# Editing an antibody against a PbsX family transcriptional regulator

The target is a PbsX family transcriptional regulator from Bacteroidales, possibly just one domain of it, and the binder is an antibody Fv. All structures and binding effects here come from a prediction model, so they are presumably reasonable guesses, but none is measured. Residues are numbered sequentially along each chain, not by an antibody scheme.

Target: MNERINEKIKFSVTRWDETAIEEEREQFPVKKAHVEYELTGNLKGKAYVEYLLDYVNENRNDGHLSTANVLGFLVFEGEYKGEKCSFVASEQGLFDKGQLECPGKIIRGTGYFTDKKGQYSYAFEEEESYILLELN

Starting design: VH: QVQLVQSGAEVKKTGSSVKVSCKASGYNFDDLWIHWVRQAPGQALEWMGHFNNQEDETKYNDKFKGRVTLTVDRSMSTAYMELSSLRSEDTAMYYCKTQWDYLSYWGQGTMVTVSS VL: DIVMTQSPDSLAVSLGERATINCKSSQSLNRLFPPGNVLTWYQQKPGQPPKLLIYWADKRLSGVPDRFSGSGSGTDFTLTISSLQAEDVAVYYCQNQYLGRITFGQGTKVEIK

Computed backbone of the complex, before any changes:
Amino acid sequence: MNERINEKIKFSVTRWDETAIEEEREQFPVKKAHVEYELTGNLKGKAYVEYLLDYVNENRNDGHLSTANVLGFLVFEGEYKGEKCSFVASEQGLFDKGQLECPGKIIRGTGYFTDKKGQYSYAFEEEESYILLELN
Amino acid sequence: QVQLVQSGAEVKKTGSSVKVSCKASGYNFDDLWIHWVRQAPGQALEWMGHFNNQEDETKYNDKFKGRVTLTVDRSMSTAYMELSSLRSEDTAMYYCKTQWDYLSYWGQGTMVTVSS
Amino acid sequence: DIVMTQSPDSLAVSLGERATINCKSSQSLNRLFPPGNVLTWYQQKPGQPPKLLIYWADKRLSGVPDRFSGSGSGTDFTLTISSLQAEDVAVYYCQNQYLGRITFGQGTKVEIK
Repeated sequence: MNERINEKIKFSVTRWDETAIEEEREQFPVKKAHVEYELTGNLKGKAYVEYLLDYVNENRNDGHLSTANVLGFLVFEGEYKGEKCSFVASEQGLFDKGQLECPGKIIRGTGYFTDKKGQYSYAFEEEESYILLELN
Repeated sequence: QVQLVQSGAEVKKTGSSVKVSCKASGYNFDDLWIHWVRQAPGQALEWMGHFNNQEDETKYNDKFKGRVTLTVDRSMSTAYMELSSLRSEDTAMYYCKTQWDYLSYWGQGTMVTVSS
Repeated sequence: DIVMTQSPDSLAVSLGERATINCKSSQSLNRLFPPGNVLTWYQQKPGQPPKLLIYWADKRLSGVPDRFSGSGSGTDFTLTISSLQAEDVAVYYCQNQYLGRITFGQGTKVEIK
């Protein structure tokens, strides 16, 4: 019988490279972003995320005030409780004026995550960023 | 490319008010936010507020507490900054600016000199 | 509001030497998703409006000489002039924009030694 495990994993964004197709299309511009996170805690290492961003409302005067549908794959490489592991997860959600609701689902992995199912969400608390990870 | 052209220099007495204009061209004025920034001689840049043309809304730096009024005239593609109850420390260069993605466009500046 | 603090207030550098300007924010600028243009560097010469050099902390605007570079993340950011030229004498400002509000560092004056 597998027990449910909940982990609160601090992270920071270390890279965000977004590609715009501004000069070719004005309606429904979809952008892509290469994003990197540094994770600390029980899940320690780097995550690499490739996002597609469908801007419902793109605020070119201040990008933080934009609204976007978000779709992506996250690849984690690092350690869980000191043991090497990796996983791939899918994310789908919404960014809206500084708020991110983009749950992720672990698809497959190595080490600890070889046969693990799991999901996560993003949270911002006390001026820090967290991944709230639920393992089954 | 956005171009911002401001009104000429002003000399004012303490207690009066000043209204600086900023005419925009090269982009759809209705899509632009017009920010106002001032700089006293030898001092740092100081953000005063902006007018959001998309929502007809303003946002102000609380430091100016109701002394600043930002307006627009859409038919003239022109933004205005009015500063009331002028004090000698309001002597500064006043800039309008826009931000579009990562690009920043500035007006040439309007010198306002306040003396008693 | 986010407070931006620059150091030093002024510096004198010999021609061809490296100049380093620091900017520290009161809060981490990398916690937001998706990020906007969180950190901008300007150059300002006397009698002129500020001129954009670096956006997104480390992206150099087209046409800006490659001796200018930006780096940093979180709360600590740096503008570096790798080999100072006479035309680089100016005041340099960092800027943050977030949710419609703009904040500037107090500026760093760069002079020839």

The heavy chain sits against a target loop, with Trp33 on the target's Asn61 and Leu65, and Trp100 and Asp101 on its Arg60. Light-chain CDR-L3 follows the same loop, hydrogen bonding to Asn61 and Asp62 and covering His64. CDR-L1 reaches the target's strands, where light-chain Phe33 meets Trp16, Phe95 and Leu100.

## Heavy-chain D101L + light-chain N30S

Heavy-chain Asp101 lies near the target's like-charged Glu58 but forms a salt bridge and a backbone hydrogen bond with Arg60. Light-chain Asn30 bonds to the backbone of target Val13.

The mutant is predicted to bind far worse. The model finds no reliable placement, so the new contacts are unknown. Losing the salt bridge may outweigh any relief from repulsion, though N30S could also contribute.

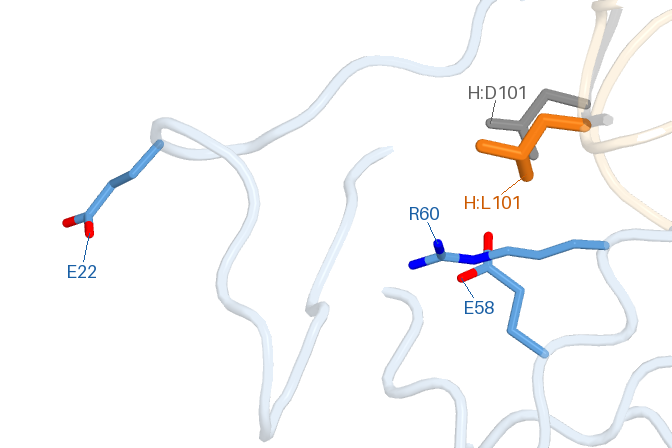
Heavy-chain D101L near target Glu22, Glu58 and Arg60, with the old side chain gray, the new one orange and target residues blue. Only one of the repeated predictions is pictured each time, with dashes for its possible hydrogen bonds; some don't hold up in repeat predictions, and the text doesn't count them.

## Light-chain G36N + L99Y

Light-chain Gly36 makes a backbone hydrogen bond to target His64. Leu99 makes one to target Asp62 and rests against His64 and Leu65.

Predicted binding is essentially unchanged, and the starting design stays. Tyr99 preserves leucine's contacts and adds target Gly98, but Asn36 loses the His64 bond, and light-chain Pro35 and Trp56 leave target Trp16. Gains and losses may cancel.

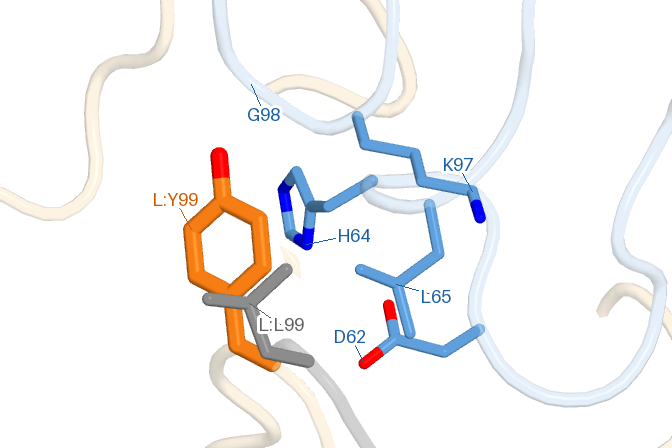
Light-chain L99Y with target Asp62, His64, Leu65, Lys97 and Gly98.

## Light-chain V38H + Q97L

Light-chain Val38 only grazes target His64, while Gln97 hydrogen bonds to the backbone of target Asn61.

This mutant is less likely to bind, by the model. His38 now leans on His64 and Leu97 on Asp62, but leucine's side chain cannot hydrogen bond. Light-chain Lys59 also loses its salt bridge to target Asp17. The added packing apparently does not repay these polar losses.

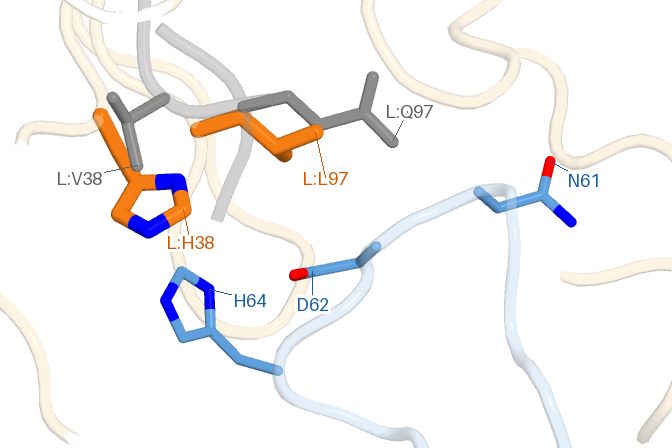
Light-chain Q97L and V38H beside target Asn61, Asp62 and His64.

## Heavy-chain Q99I + light-chain L32W

Heavy-chain Gln99 brushes target Arg60 and Asn61. Light-chain Leu32, in CDR-L1, has no lasting contact.

Predicted binding is improved, making this the best design so far. Ile99 remains peripheral, whereas Trp32 nestles among the target's Trp16, Tyr37, Tyr51, Val70, Phe95, Leu100 and Phe124, hydrogen bonding to both tyrosines. Tryptophan's broad ring and polar NH suit such an aromatic pocket and probably explain the gain, although the edits are not tested separately.

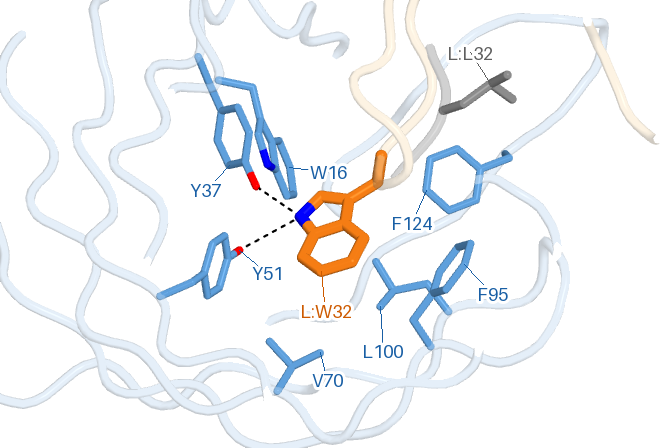
Light-chain L32W among target Trp16, Tyr37, Tyr51, Val70, Phe95, Leu100 and Phe124.

## Heavy-chain N52D + light-chain P34H

Heavy-chain Asn52, in CDR-H2, makes no regular contact. Light-chain Pro34 now rests on target Gly63 and His64.

The result is a large predicted gain, and both edits are carried forward. Asp52 stays clear of the target, while His34 lies against target Trp16 and Glu18. Light-chain Trp32 remains seated, though without its Tyr51 bond. A polar ring plausibly suits the mixed aromatic and acidic surface, but an indirect effect of Asp52 remains possible.

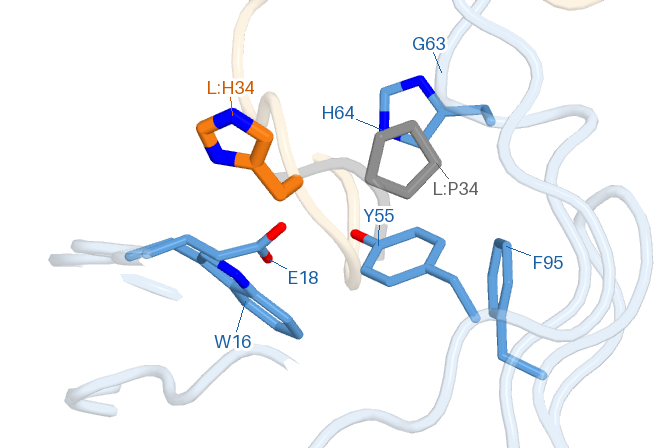
Light-chain P34H with target Trp16, Glu18, Tyr55, Gly63, His64 and Phe95.

## Heavy-chain L32E + W33Y

In CDR-H1, Leu32 hardly reaches target Asn61. Trp33 bonds to Asn61 through the backbone and covers it along with Asp62 and Leu65.

Predicted binding is sharply reduced. Glu32 gains a hydrogen bond to Asn61, but Tyr33 loses both the backbone bond and the Asp62 contact. Heavy-chain Asp31 and Trp100 also lose their hold, suggesting that the heavy chain's fit around this loop is disturbed.

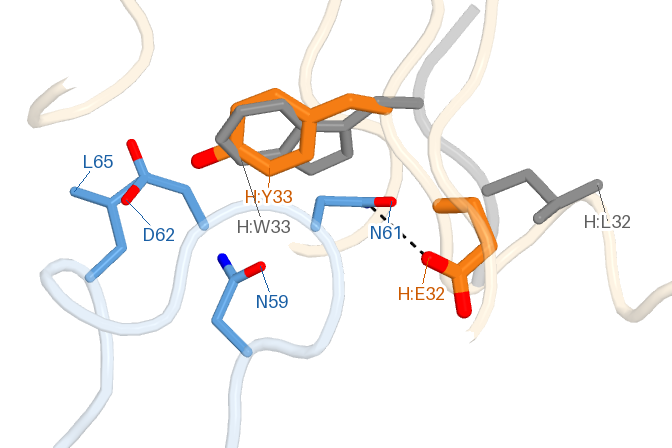
Heavy-chain W33Y and L32E near target Asn59, Asn61, Asp62 and Leu65.

## Heavy-chain D31S + light-chain Y98F

Heavy-chain Asp31 makes a backbone hydrogen bond to target Asn61, and light-chain Tyr98 lies against target His64.

The mutant is predicted to bind worse. Ser31 and Phe98 both retain those interactions, and only light-chain Leu99's contact with His64 disappears. The contacts offer no clear explanation.

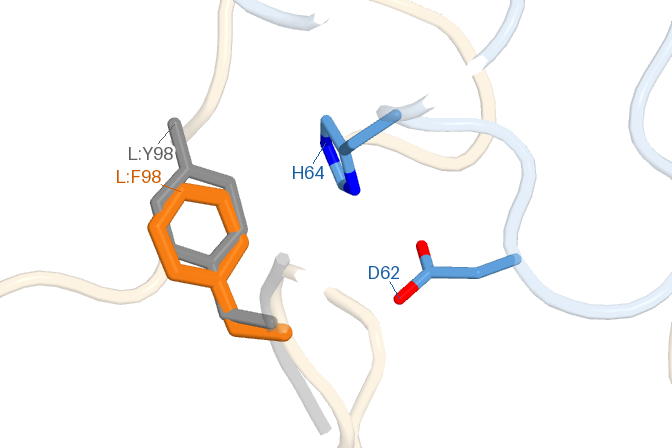
Light-chain Y98F beside target Asp62 and His64.

## Light-chain S28Y + F33H

Light-chain Ser28 skims target Glu127. Phe33 now contacts the target's Trp16, Leu53, Tyr55, Ala68 and Phe95, with a backbone bond to His64.

A large predicted loss follows. Tyr28 makes only glancing contacts. His33 hydrogen bonds to target Gly63 and His64 and keeps Phe95, but abandons the rest of the hydrophobic patch, which probably suits a nonpolar ring better.

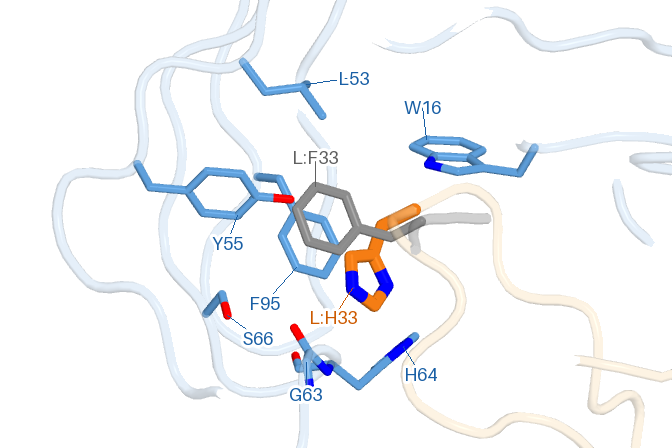
Light-chain F33H with target Trp16, Leu53, Tyr55, Gly63, His64, Ser66 and Phe95.

## Light-chain R31Q + W32I

Light-chain Arg31 rests on target His64. Trp32 fills the aromatic pocket, now including target Phe11, and bonds to Tyr37.

The model makes this mutant far less likely to bind. Gln31 merely brushes target Ser129, and Ile32 has no stable contact. Vacating the pocket is the likeliest cause, since isoleucine is hydrophobic but lacks tryptophan's reach.

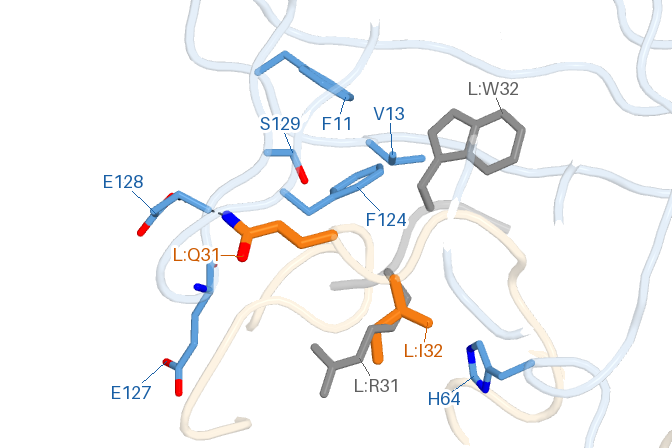
Light-chain W32I and R31Q with target Phe11, Val13, His64, Phe124, Glu127, Glu128 and Ser129.

## Light-chain F33P + H34F

Light-chain Phe33 spans the hydrophobic patch around target Tyr55, and His34 meets target Trp16 and Glu18.

Predicted binding is greatly reduced. Pro33 keeps only Trp16 and Phe95 and has no backbone NH to donate, while Phe34 shifts to target Gly63 and His64. The loop seems to fit less well, and either edit could be responsible.

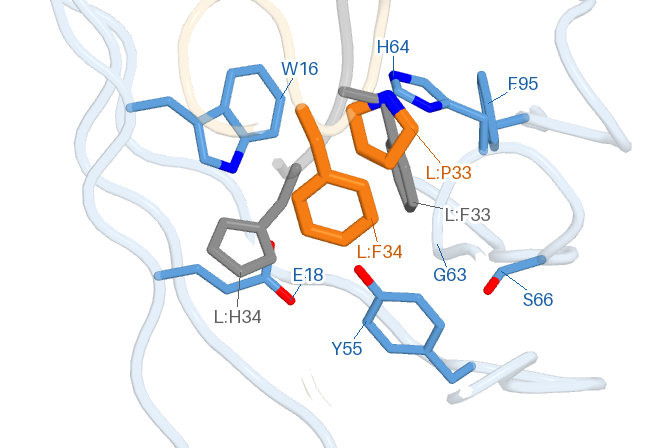
Light-chain F33P and H34F near target Trp16, Glu18, Tyr55, Gly63, His64, Ser66 and Phe95.

## Light-chain W32I + H34P

These edits replace Trp32, in the target's pocket, and His34, against its Trp16 and Glu18.

The mutant is predicted to bind much worse. Ile32 lies outside the pocket on target His64. Pro34 touches Trp16 and Phe95 and bonds to His64 through the backbone, but misses Glu18. Both W32I mutants lose the pocket contacts, which points to tryptophan's importance.

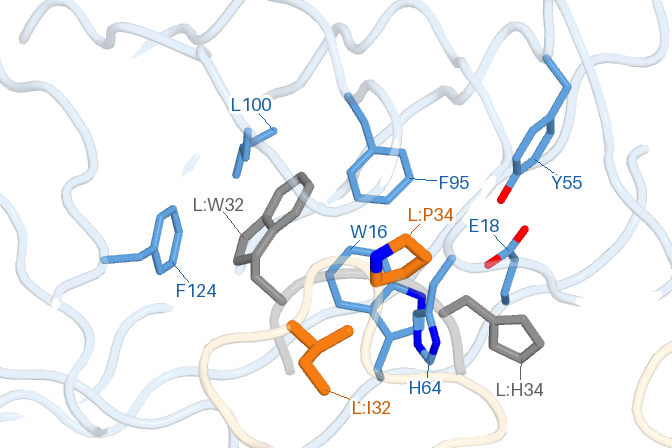
Light-chain W32I and H34P with target Trp16, Glu18, Tyr55, His64, Phe95, Leu100 and Phe124.

## Heavy-chain W100D + light-chain W32A

Heavy-chain Trp100 covers target Arg60 and Asn61, while light-chain Trp32 occupies the pocket.

The predicted loss is large. Asp100 forms a salt bridge with Arg60, but heavy-chain Asp101 loses its own, so the bridge simply moves. Ala32 reaches only target Phe124. Removing both large rings probably leaves too little surface buried.

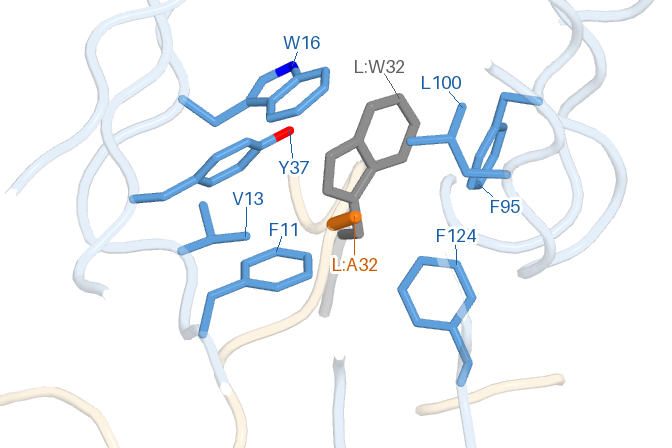
Light-chain W32A with target Phe11, Val13, Trp16, Tyr37, Phe95, Leu100 and Phe124.

## Light-chain N37Q + A57T

Neither Asn37 in CDR-L1 nor Ala57 in CDR-L2 touches the target consistently.

The mutant is predicted to bind better and becomes the best design so far. Gln37 just reaches target Gly63 and His64, and Thr57 remains out of contact. Light-chain Pro35 gains target Val13 and Trp16, while Phe33 gains Gly63 and gives up Leu53 and Ala68. The benefit may come indirectly, from how CDR-L1 settles.

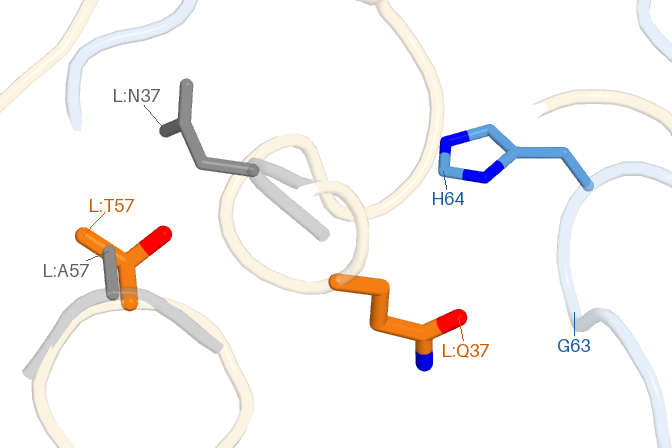
Light-chain N37Q and A57T with target Gly63 and His64, the old binder laid onto the new pose.

## Heavy-chain Q54H + light-chain W32L

Heavy-chain Gln54 grazes target Asn61. Light-chain Trp32 still fills the pocket and bonds to target Tyr37.

Predicted binding falls steeply. His54 makes no lasting contact. Leu32 touches the target's Phe11, Leu100, Phe124 and Ser129 but misses Trp16 and the pocket tyrosines. Partial filling appears to be a poor substitute for tryptophan.

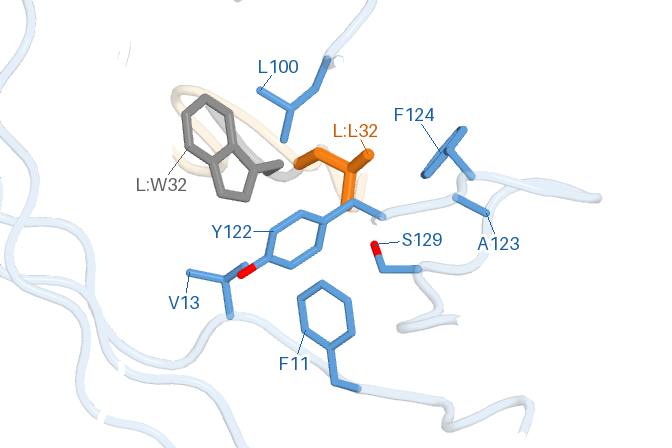
Light-chain W32L with target Phe11, Val13, Leu100, Tyr122, Ala123, Phe124 and Ser129.

## Light-chain P35V + G100D

Light-chain Pro35 sits on target Val13 and Trp16, and Gly100 makes a backbone hydrogen bond to target Asp62.

This mutant is much less likely to bind, by the model. Val35 loses proline's contacts. Asp100 keeps the backbone bond and adds target Leu65, but brings negative charge near Asp62. Lost packing, a looser loop or repulsion could each contribute.

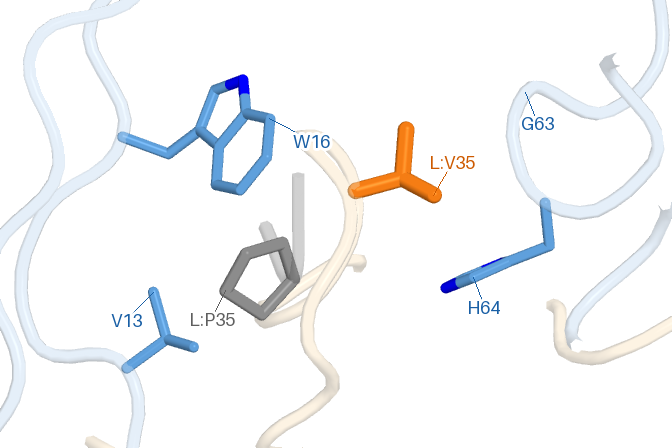
Light-chain P35V near target Val13, Trp16, Gly63 and His64.

## Heavy-chain I99V + light-chain Y98H

Heavy-chain Ile99 lightly touches target Arg60 and Asn61, and light-chain Tyr98 rests on target His64.

Predicted binding is about the same, so neither edit is kept. Val99 remains peripheral and His98 only skims target Asp62. Light-chain Arg31 gains a hydrogen bond to His64, perhaps offsetting the lost packing.

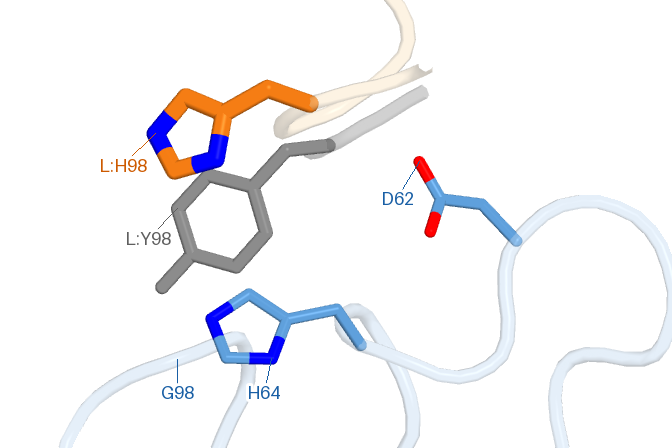
Light-chain Y98H with target Asp62, His64 and Gly98.

## The resulting design

The best design overall carries heavy-chain N52D + Q99I and light-chain L32W + P34H + N37Q + A57T. It is predicted to bind far better than the start, with a confidently modelled interface.

Final design: VH: QVQLVQSGAEVKKTGSSVKVSCKASGYNFDDLWIHWVRQAPGQALEWMGHFDNQEDETKYNDKFKGRVTLTVDRSMSTAYMELSSLRSEDTAMYYCKTIWDYLSYWGQGTMVTVSS VL: DIVMTQSPDSLAVSLGERATINCKSSQSLNRWFHPGQVLTWYQQKPGQPPKLLIYWTDKRLSGVPDRFSGSGSGTDFTLTISSLQAEDVAVYYCQNQYLGRITFGQGTKVEIK

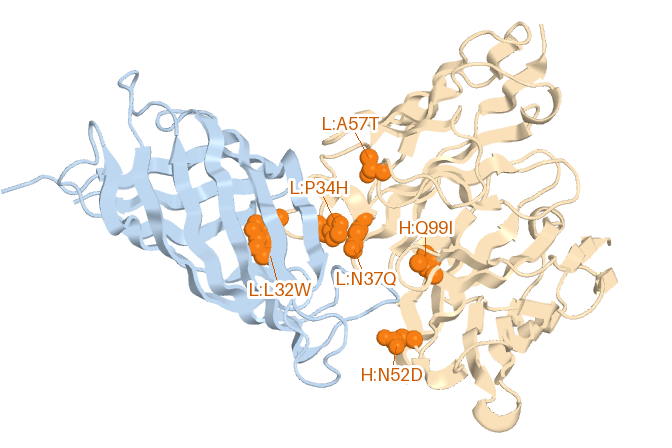
The whole final complex, with the target pale blue, the binder pale orange and side chains that differ from the start as orange spheres.

## What this target wants from a binder

The predictions favor filling the aromatic pocket on the target's strands while holding its Arg60 to Leu65 loop. Because the edits come in pairs, individual preferences are inferences.

Light-chain Trp32 has the strongest support: it fills the pocket and bonds to target Tyr37, and every mutant replacing it with isoleucine, leucine or alanine brings a large predicted loss. Beside it, the model favors a nonpolar ring at light-chain 33, histidine at 34 against target Trp16 and Glu18, and proline at 35.

Along the target loop, the predictions favor heavy-chain tryptophans at 33 and 100, an acid at heavy-chain 101 for target Arg60, and a hydrogen-bonding side chain at light-chain 97 for target Asn61. Light-chain 100 is best left as glycine, while light-chain 99 appears to tolerate leucine or tyrosine.

They argue against shrinking the buried aromatic side chains, trading them for extra polar contacts, or replacing the loop's polar partners with hydrophobic residues.